# What makes a minibinder better against a ribosome-associated protein?

The target is a ribosome-associated protein from Gammaproteobacteria, possibly one domain of it. The binder is a 68-residue minibinder.

Target sequence: MESKSAKKRYHHMIEKLGESLLTMPEEIINQLELKNDLKYAISLAKKIKKRGALKRQIKLIGKLTKQENVEILSRKIQEYKDEENIEKKLFKETEFWREKILLEKDRAIKNFFLQTGSENCDIQSVFEKIESCNEIKQKTKYKKQLFKIIHQHLAKKN

Starting binder: SILESHERTLRRMYERLRRELPPAARGDADRLYEEARRRLRREGPGANLFGIEMDLEERARAAARARQ

Modelled complex:
Amino acid sequence: MESKSAKKRYHHMIEKLGESLLTMPEEIINQLELKNDLKYAISLAKKIKKRGALKRQIKLIGKLTKQENVEILSRKIQEYKDEENIEKKLFKETEFWREKILLEKDRAIKNFFLQTGSENCDIQSVFEKIESCNEIKQKTKYKKQLFKIIHQHLAKKN
Amino acid sequence: SILESHERTLRRMYERLRRELPPAARGDADRLYEEARRRLRREGPGANLFGIEMDLEERARAAARARQ
């Protein structure tokens, strides 16, 4: 027999699952094959500006989430979160190397090649443009190019 | 040297992290930073510095949340 405490924990878990849906892009929400009432409630919640109205809408979303296949939905949400975490870590590592290269120059570039196994001249070429450039707007453009090149190297595994 | 470069990078990262933490959590964070430094010296110039920094930040922020 389920206790009152176990029912409360289950309902809390469902409410947290519904709240996770609000953090996901609408394109991903549409792929989850949710019932129309839940999908519509999520869409409205994303447009609500007032905190009190949003809180009421979040409770409605939790109620509607109980009517979904919770096991399947929970698994799909976790898969999205795992993929998002991989992308976030890739972005953070790209920023790490760009900052290190901008501060420590050739030493950091050599270290990057040693760590990644890449001996691509593209990083060296863009770095030289950054060092020779005196205009702030153009230098910012080259720093964005450096980010993109580092990101591409890190995204290639092997 | 590459190891000296790594140590400067880790110190700069930690100084930024420490300023973001509540004062009450900084003692725990300082201990975790010393652990990260020991790992870095053990692994040497080939260390996965980014991995060391990510582990340090995750553990320091988790310790800070546990105090609240």

## The site and the starting contacts

The starting design sits on helical target surface between K89 and Q115. That surface mixes positive residues (K89, K92, K100, R107), negative ones (E93, E99, E104) and exposed hydrophobic ones, F96 above all.

Binder helix 1 brings mostly polar contacts. S5 and T9 each hydrogen-bond to target K100 and E104, R12 forms a salt bridge with E104, and R16 forms one with E99. Helix 3 brings the greasy side: L49, F50 and E53 rest against F96, F50 also touches K92 and E93, and M54 lies over K89 and K92. In the loop between them, the backbone of A47 hydrogen-bonds to Q115.

The structures and the verdicts on binding here are all computed, the latter from a score on each modelled interface; nothing was measured, and whether any of these designs really binds is unknown.

## Helix 1, the loop and the F96 contact

The first variant is S5W/R12Y, and it is predicted to impair binding. In the starting design S5 hydrogen-bonds to K100 and E104, and R12 pairs with E104. The new complex isn't modelled reliably enough to read contacts from. Losing the arginine's positive charge beside E104 may contribute, but the two edits can't be separated. The starting design remains the current lead.

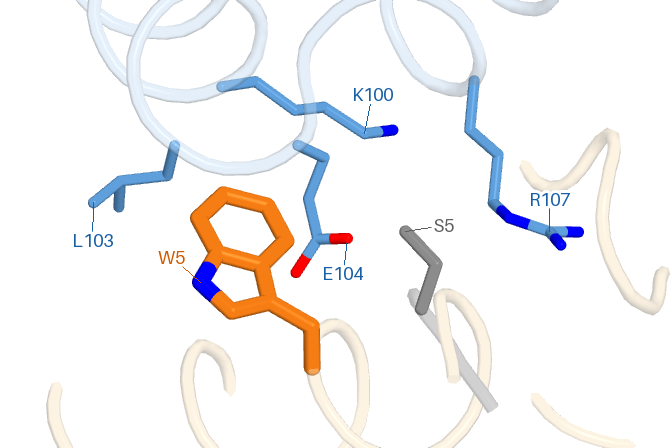
S5W with target residues K100, L103, E104 and R107; the old side chain is gray, the new one orange and the target blue. Each close-up shows one of several predicted models, with close polar atoms joined by dashes; the text follows the consensus of the predictions, so the two can differ.

Next comes H6S/F50Y. Computed binding goes down. H6 makes only slight contact with K100 and N111, while F50 covers K92, E93 and F96. Tyrosine keeps the aromatic ring but adds a polar hydroxyl, which may suit this greasy contact less well. The binding pose is uncertain, and the lead is unchanged.

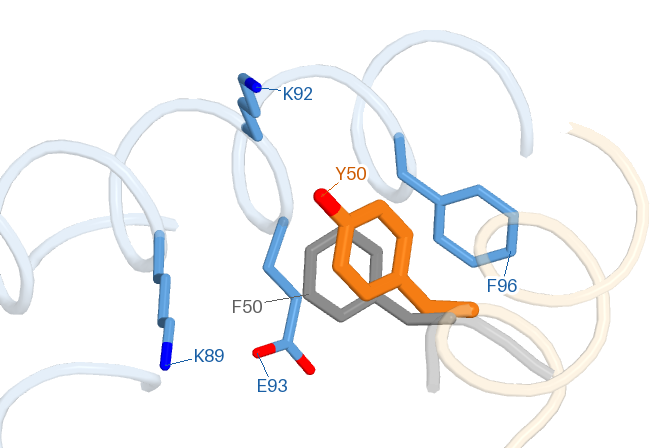
F50Y with target residues K89, K92, E93 and F96.

N48L, a single loop edit, also lowers predicted affinity. N48 only grazes Q115 in the lead, so there is little contact to lose. Swapping a polar side chain for a greasy one near polar Q115 may be unfavorable, but the model gives no dependable view of L48. The edit is not kept.

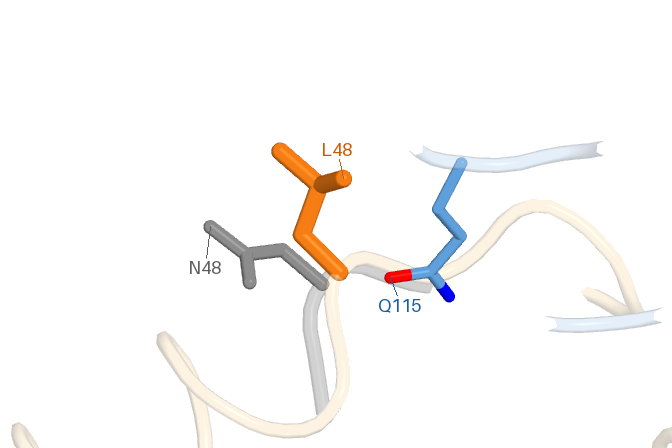
N48L beside target residue Q115.

F50Y on its own is predicted to impair binding too. This is the useful control for the earlier pair: the tyrosine is enough to cause a drop without H6S. The added hydroxyl remains the plainest suspect, though again the pose can't be trusted in detail. F50 stays.

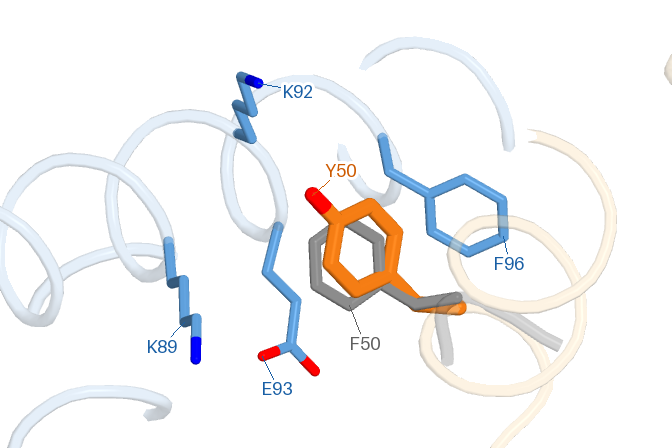
F50Y as a single edit, with target residues K89, K92, E93 and F96.

With A47M/F50L, computed binding falls again. Leucine is still hydrophobic but lacks the flat aromatic ring that F50 lays against F96, a possible reason for the loss. A47 reaches Q115 through its backbone, so the methionine side chain doesn't replace that bond directly. No reliable pose shows whether it survives, and the starting design is still the lead.

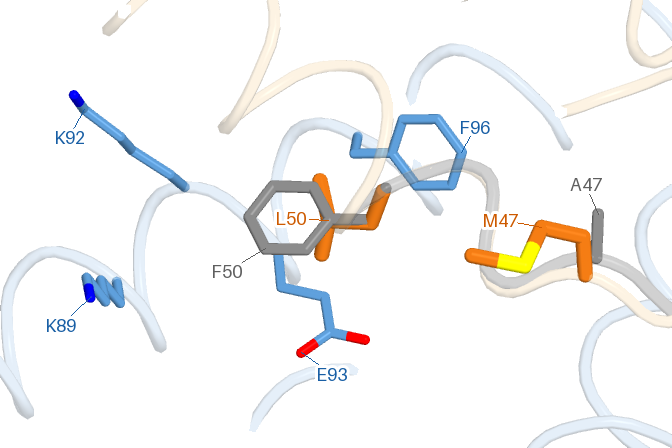
A47M and F50L, laid onto the earlier design's pose, with target residues K89, K92, E93 and F96.

## Position 9 and its surroundings

T9F is predicted to improve binding by a large margin. T9 hydrogen-bonds to K100 and E104; F9 gives that up and instead lies against F96, E99, K100 and L103. R12 now forms a salt bridge with E99, while E53 loses its contact with F96. The likely gain is a large hydrophobic surface meeting F96 and L103. As a single edit, T9F earns the credit, and it is carried forward.

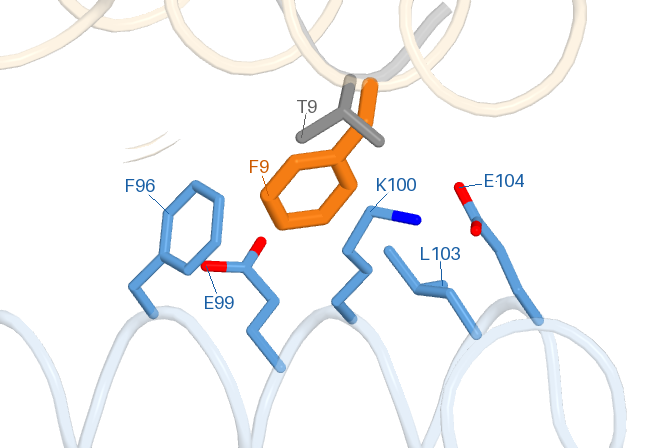
T9F with target residues F96, E99, K100, L103 and E104.

On top of that, H6S/E53V brings a further rise in predicted affinity. S6 has no lasting contact with the target, where H6 had a marginal one. V53 lightly meets F96, where E53 had nothing steady. Trading a charge for a greasy side chain near F96 is a plausible help, but the pair was tested together and the contacts are too thin to settle it. Both edits join the lead.

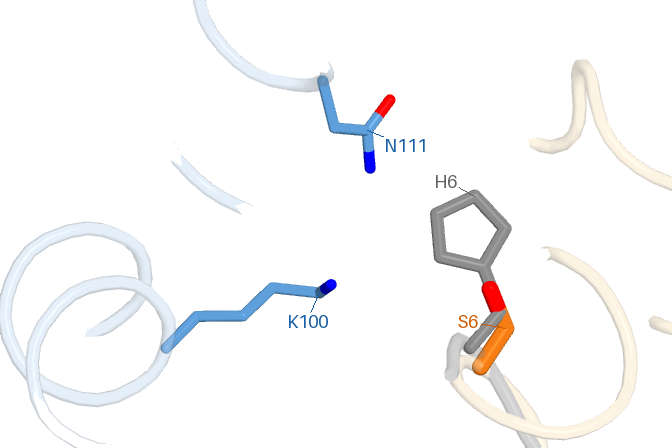
H6S with target residues K100 and N111.

F9A/R16D sends computed binding sharply down. Alanine is far too small to fill the space F9 occupies over F96 and L103, and aspartate puts a negative charge where R16 had paired with E99. Either could hurt, and the unreliable pose doesn't divide the blame. F9 and R16 stay.

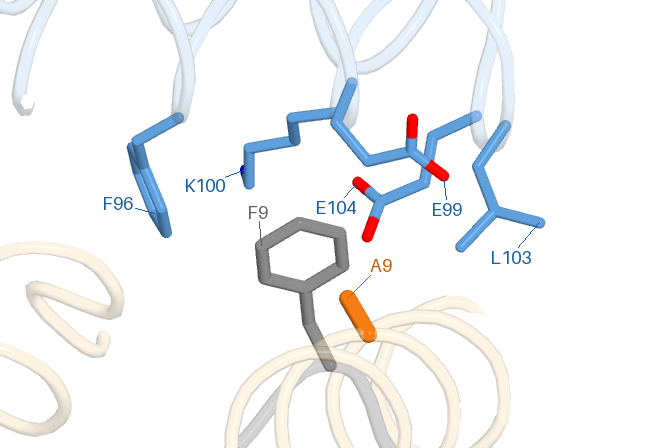
F9A with target residues F96, E99, K100, L103 and E104.

The variant S5G/R16V is predicted to bind less well, a plain drop rather than a collapse. S5's hydrogen bond to E104 is gone, leaving G5 with faint contacts to K100, E104 and R107, and V16 has no steady partner. I2 now rests on N111 and S6 hydrogen-bonds to it, yet these gains don't compensate. The uncharged valine can't replace R16's salt bridge with E99, a likely part of the cost. The lead holds.

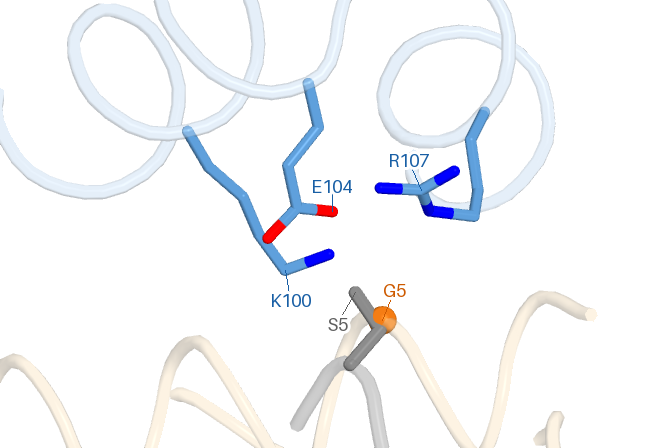
S5G with target residues K100, E104 and R107.

F9V/M54Q makes predicted affinity fall steeply. Valine is greasy but smaller than phenylalanine and has no ring, so it probably covers less of F96 and L103. M54 rests on K92 in the lead, and glutamine is more polar. The complex isn't placed with confidence, so the split between the two edits is unknown. Neither is kept.

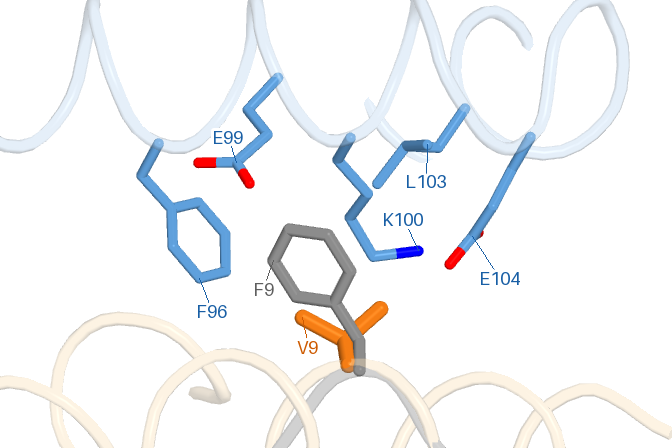
F9V, laid onto the earlier design's pose, with target residues F96, E99, K100, L103 and E104.

## Helix 1 charges and the helix 3 face

S5W/F50L is predicted to impair binding badly. S5 hydrogen-bonds to E104, and F50 now covers K89, K92, E93 and F96. Tryptophan is much bulkier than serine and leucine again lacks the ring; either may matter, but no trustworthy pose shows how. The lead is unchanged.

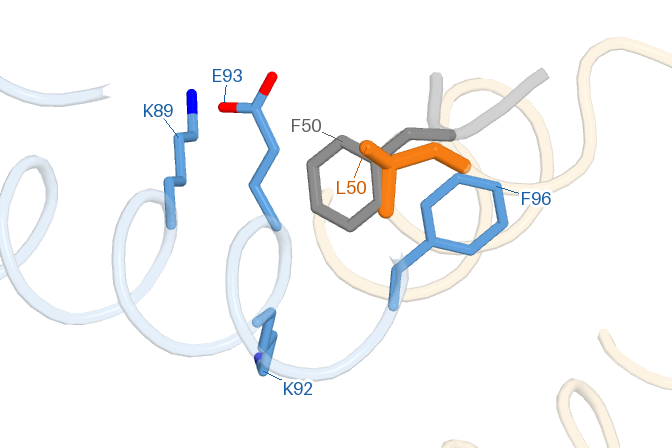
F50L with target residues K89, K92, E93 and F96.

R12E, tested alone, causes a large drop in computed binding. R12 forms a salt bridge with E99 and lies against L103. Glutamate reverses the charge, so repulsion from E99 is the natural explanation, although the new pose is too uncertain to confirm it. R12 stays.

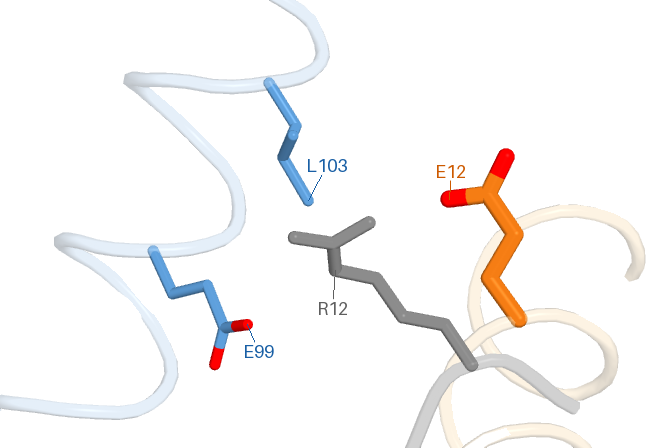
R12E with target residues E99 and L103.

For F9H/M54P, predicted affinity again falls a long way. Histidine is aromatic but more polar than phenylalanine, which may suit F96 and L103 poorly. Proline at 54 tends to disrupt a helix, so it could do harm regardless of the contact with K92. The effects can't be untangled, and the lead stands.

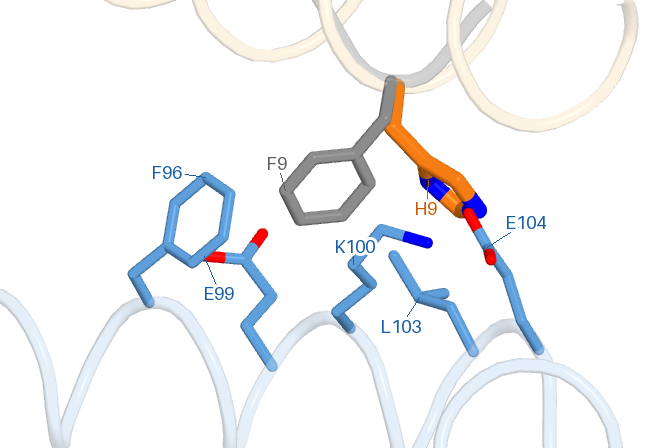
F9H, laid onto the earlier design's pose, with target residues F96, E99, K100, L103 and E104.

S5E/L49P is likewise predicted to be far worse. S5 bonds to E104 and L49 sits against F96. Proline's tendency to break helices makes L49P a strong suspect, while S5E adds a negative charge near E104. Without a dependable pose, that remains a guess. Neither edit is adopted.

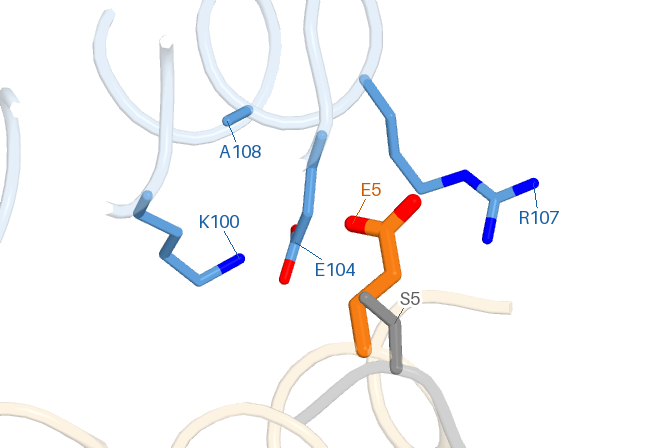
S5E, laid onto the earlier design's pose, with target residues K100, E104, R107 and A108.

R12A/F50N greatly weakens computed binding. Alanine can't form the salt bridge with E99, and asparagine swaps a large aromatic for a small polar group beside F96. Both losses look costly, but this pair doesn't rank them, and its pose is unclear. The lead keeps R12 and F50.

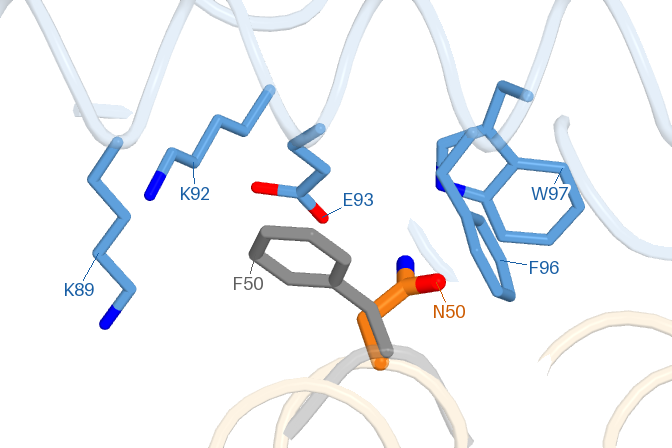
F50N, laid onto the earlier design's pose, with target residues K89, K92, E93, F96 and W97.

## The start of helix 1 and the start of helix 3

S5D/S6N is predicted to improve binding. S5's hydrogen bond to E104 gives way to a D5 salt bridge with R107, and N6 hydrogen-bonds to K100 where S6 had no steady contact. D5 also sits close to E104, which carries the same charge, so the attraction to R107 presumably outweighs that cost. The edits share the credit, and both are carried forward.

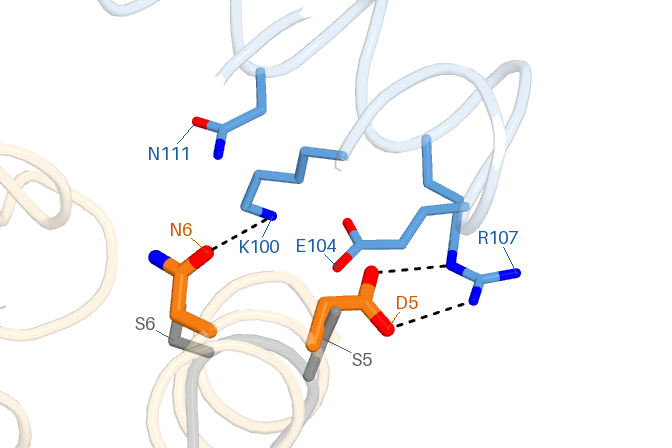
S5D and S6N with target residues K100, E104, R107 and N111.

M13I/F50L brings a large fall in predicted affinity. L50 still touches E93 and F96 but loses K89 and K92, consistent with a smaller side chain covering less. M13's slight contact with E99 disappears, as do D5's packing against E104 and N6's bond to K100. The lead is kept.

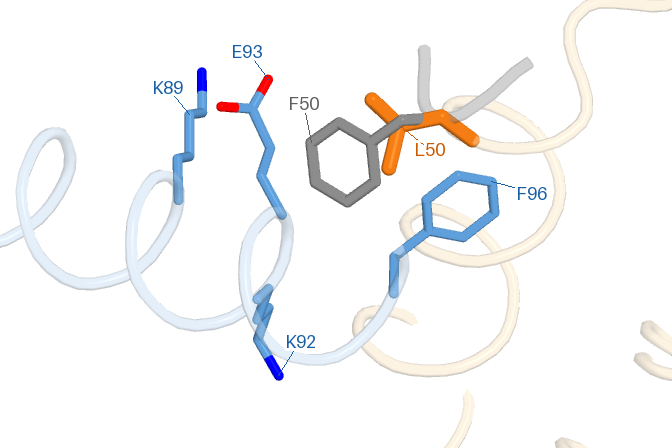
F50L with target residues K89, K92, E93 and F96.

With D5E/L49Y, computed binding drops heavily. The contacts don't readily explain it: E5 keeps the salt bridge with R107, and Y49 touches F96 and K100 while its backbone hydrogen-bonds to Q115. R12, however, loses its salt bridge with E99, which may be part of the cost. Neither edit is kept.

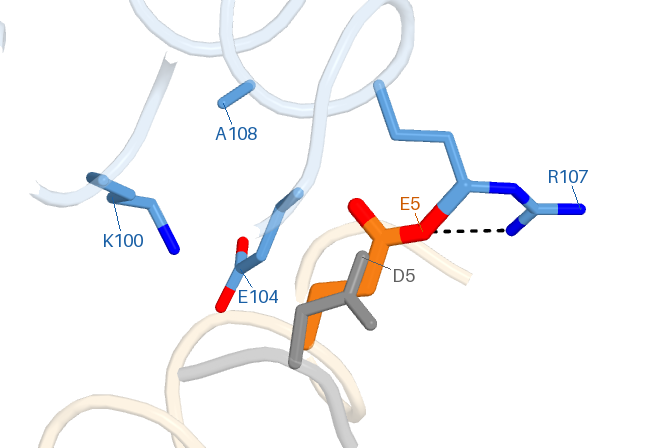
D5E with target residues K100, E104, R107 and A108.

The overall best is therefore the design carrying S5D/H6N/T9F/E53V relative to the start, and its predicted binding is far better than the starting design's.

Final binder: SILEDNERFLRRMYERLRRELPPAARGDADRLYEEARRRLRREGPGANLFGIVMDLEERARAAARARQ

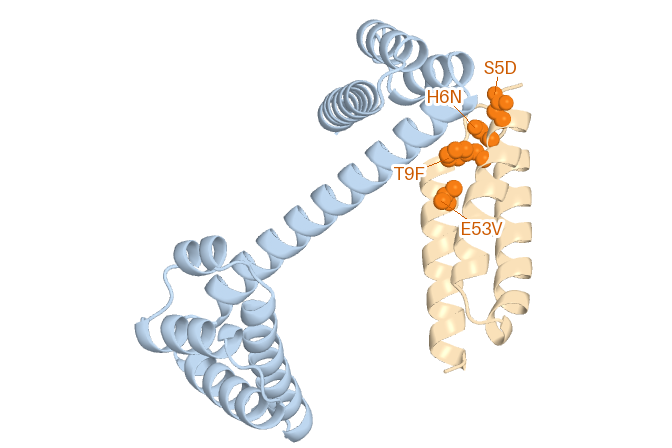
The whole final complex, target pale blue and binder pale orange, with the side chains that differ from the start as orange spheres.

## What this target wants from a binder

The predictions favor a large, greasy aromatic at position 9, set against target F96 and L103. T9F shows this alone; alanine, valine and histidine there all came with large drops, though always beside a second edit. Position 50 also favors phenylalanine. Tyrosine alone is worse, and leucine and asparagine fared poorly in pairs.

Around that core, keep positive charge facing E99. R12E is clearly unfavorable by itself, and the paired edits at R12 and R16 point the same way. At the start of helix 1, aspartate at 5 facing R107 and asparagine at 6 facing K100 are favored together, but their separate shares are unknown. Glutamate at 5 is no proven substitute, since both its trials also changed L49.

Leave L49 and M54 as they are, with the caution that their replacements were only tested in pairs, and keep N48, where leucine alone is worse. The things to avoid are negative charge at position 12, shrinking or adding polarity to the aromatics at 9 and 50, and proline in helix 3.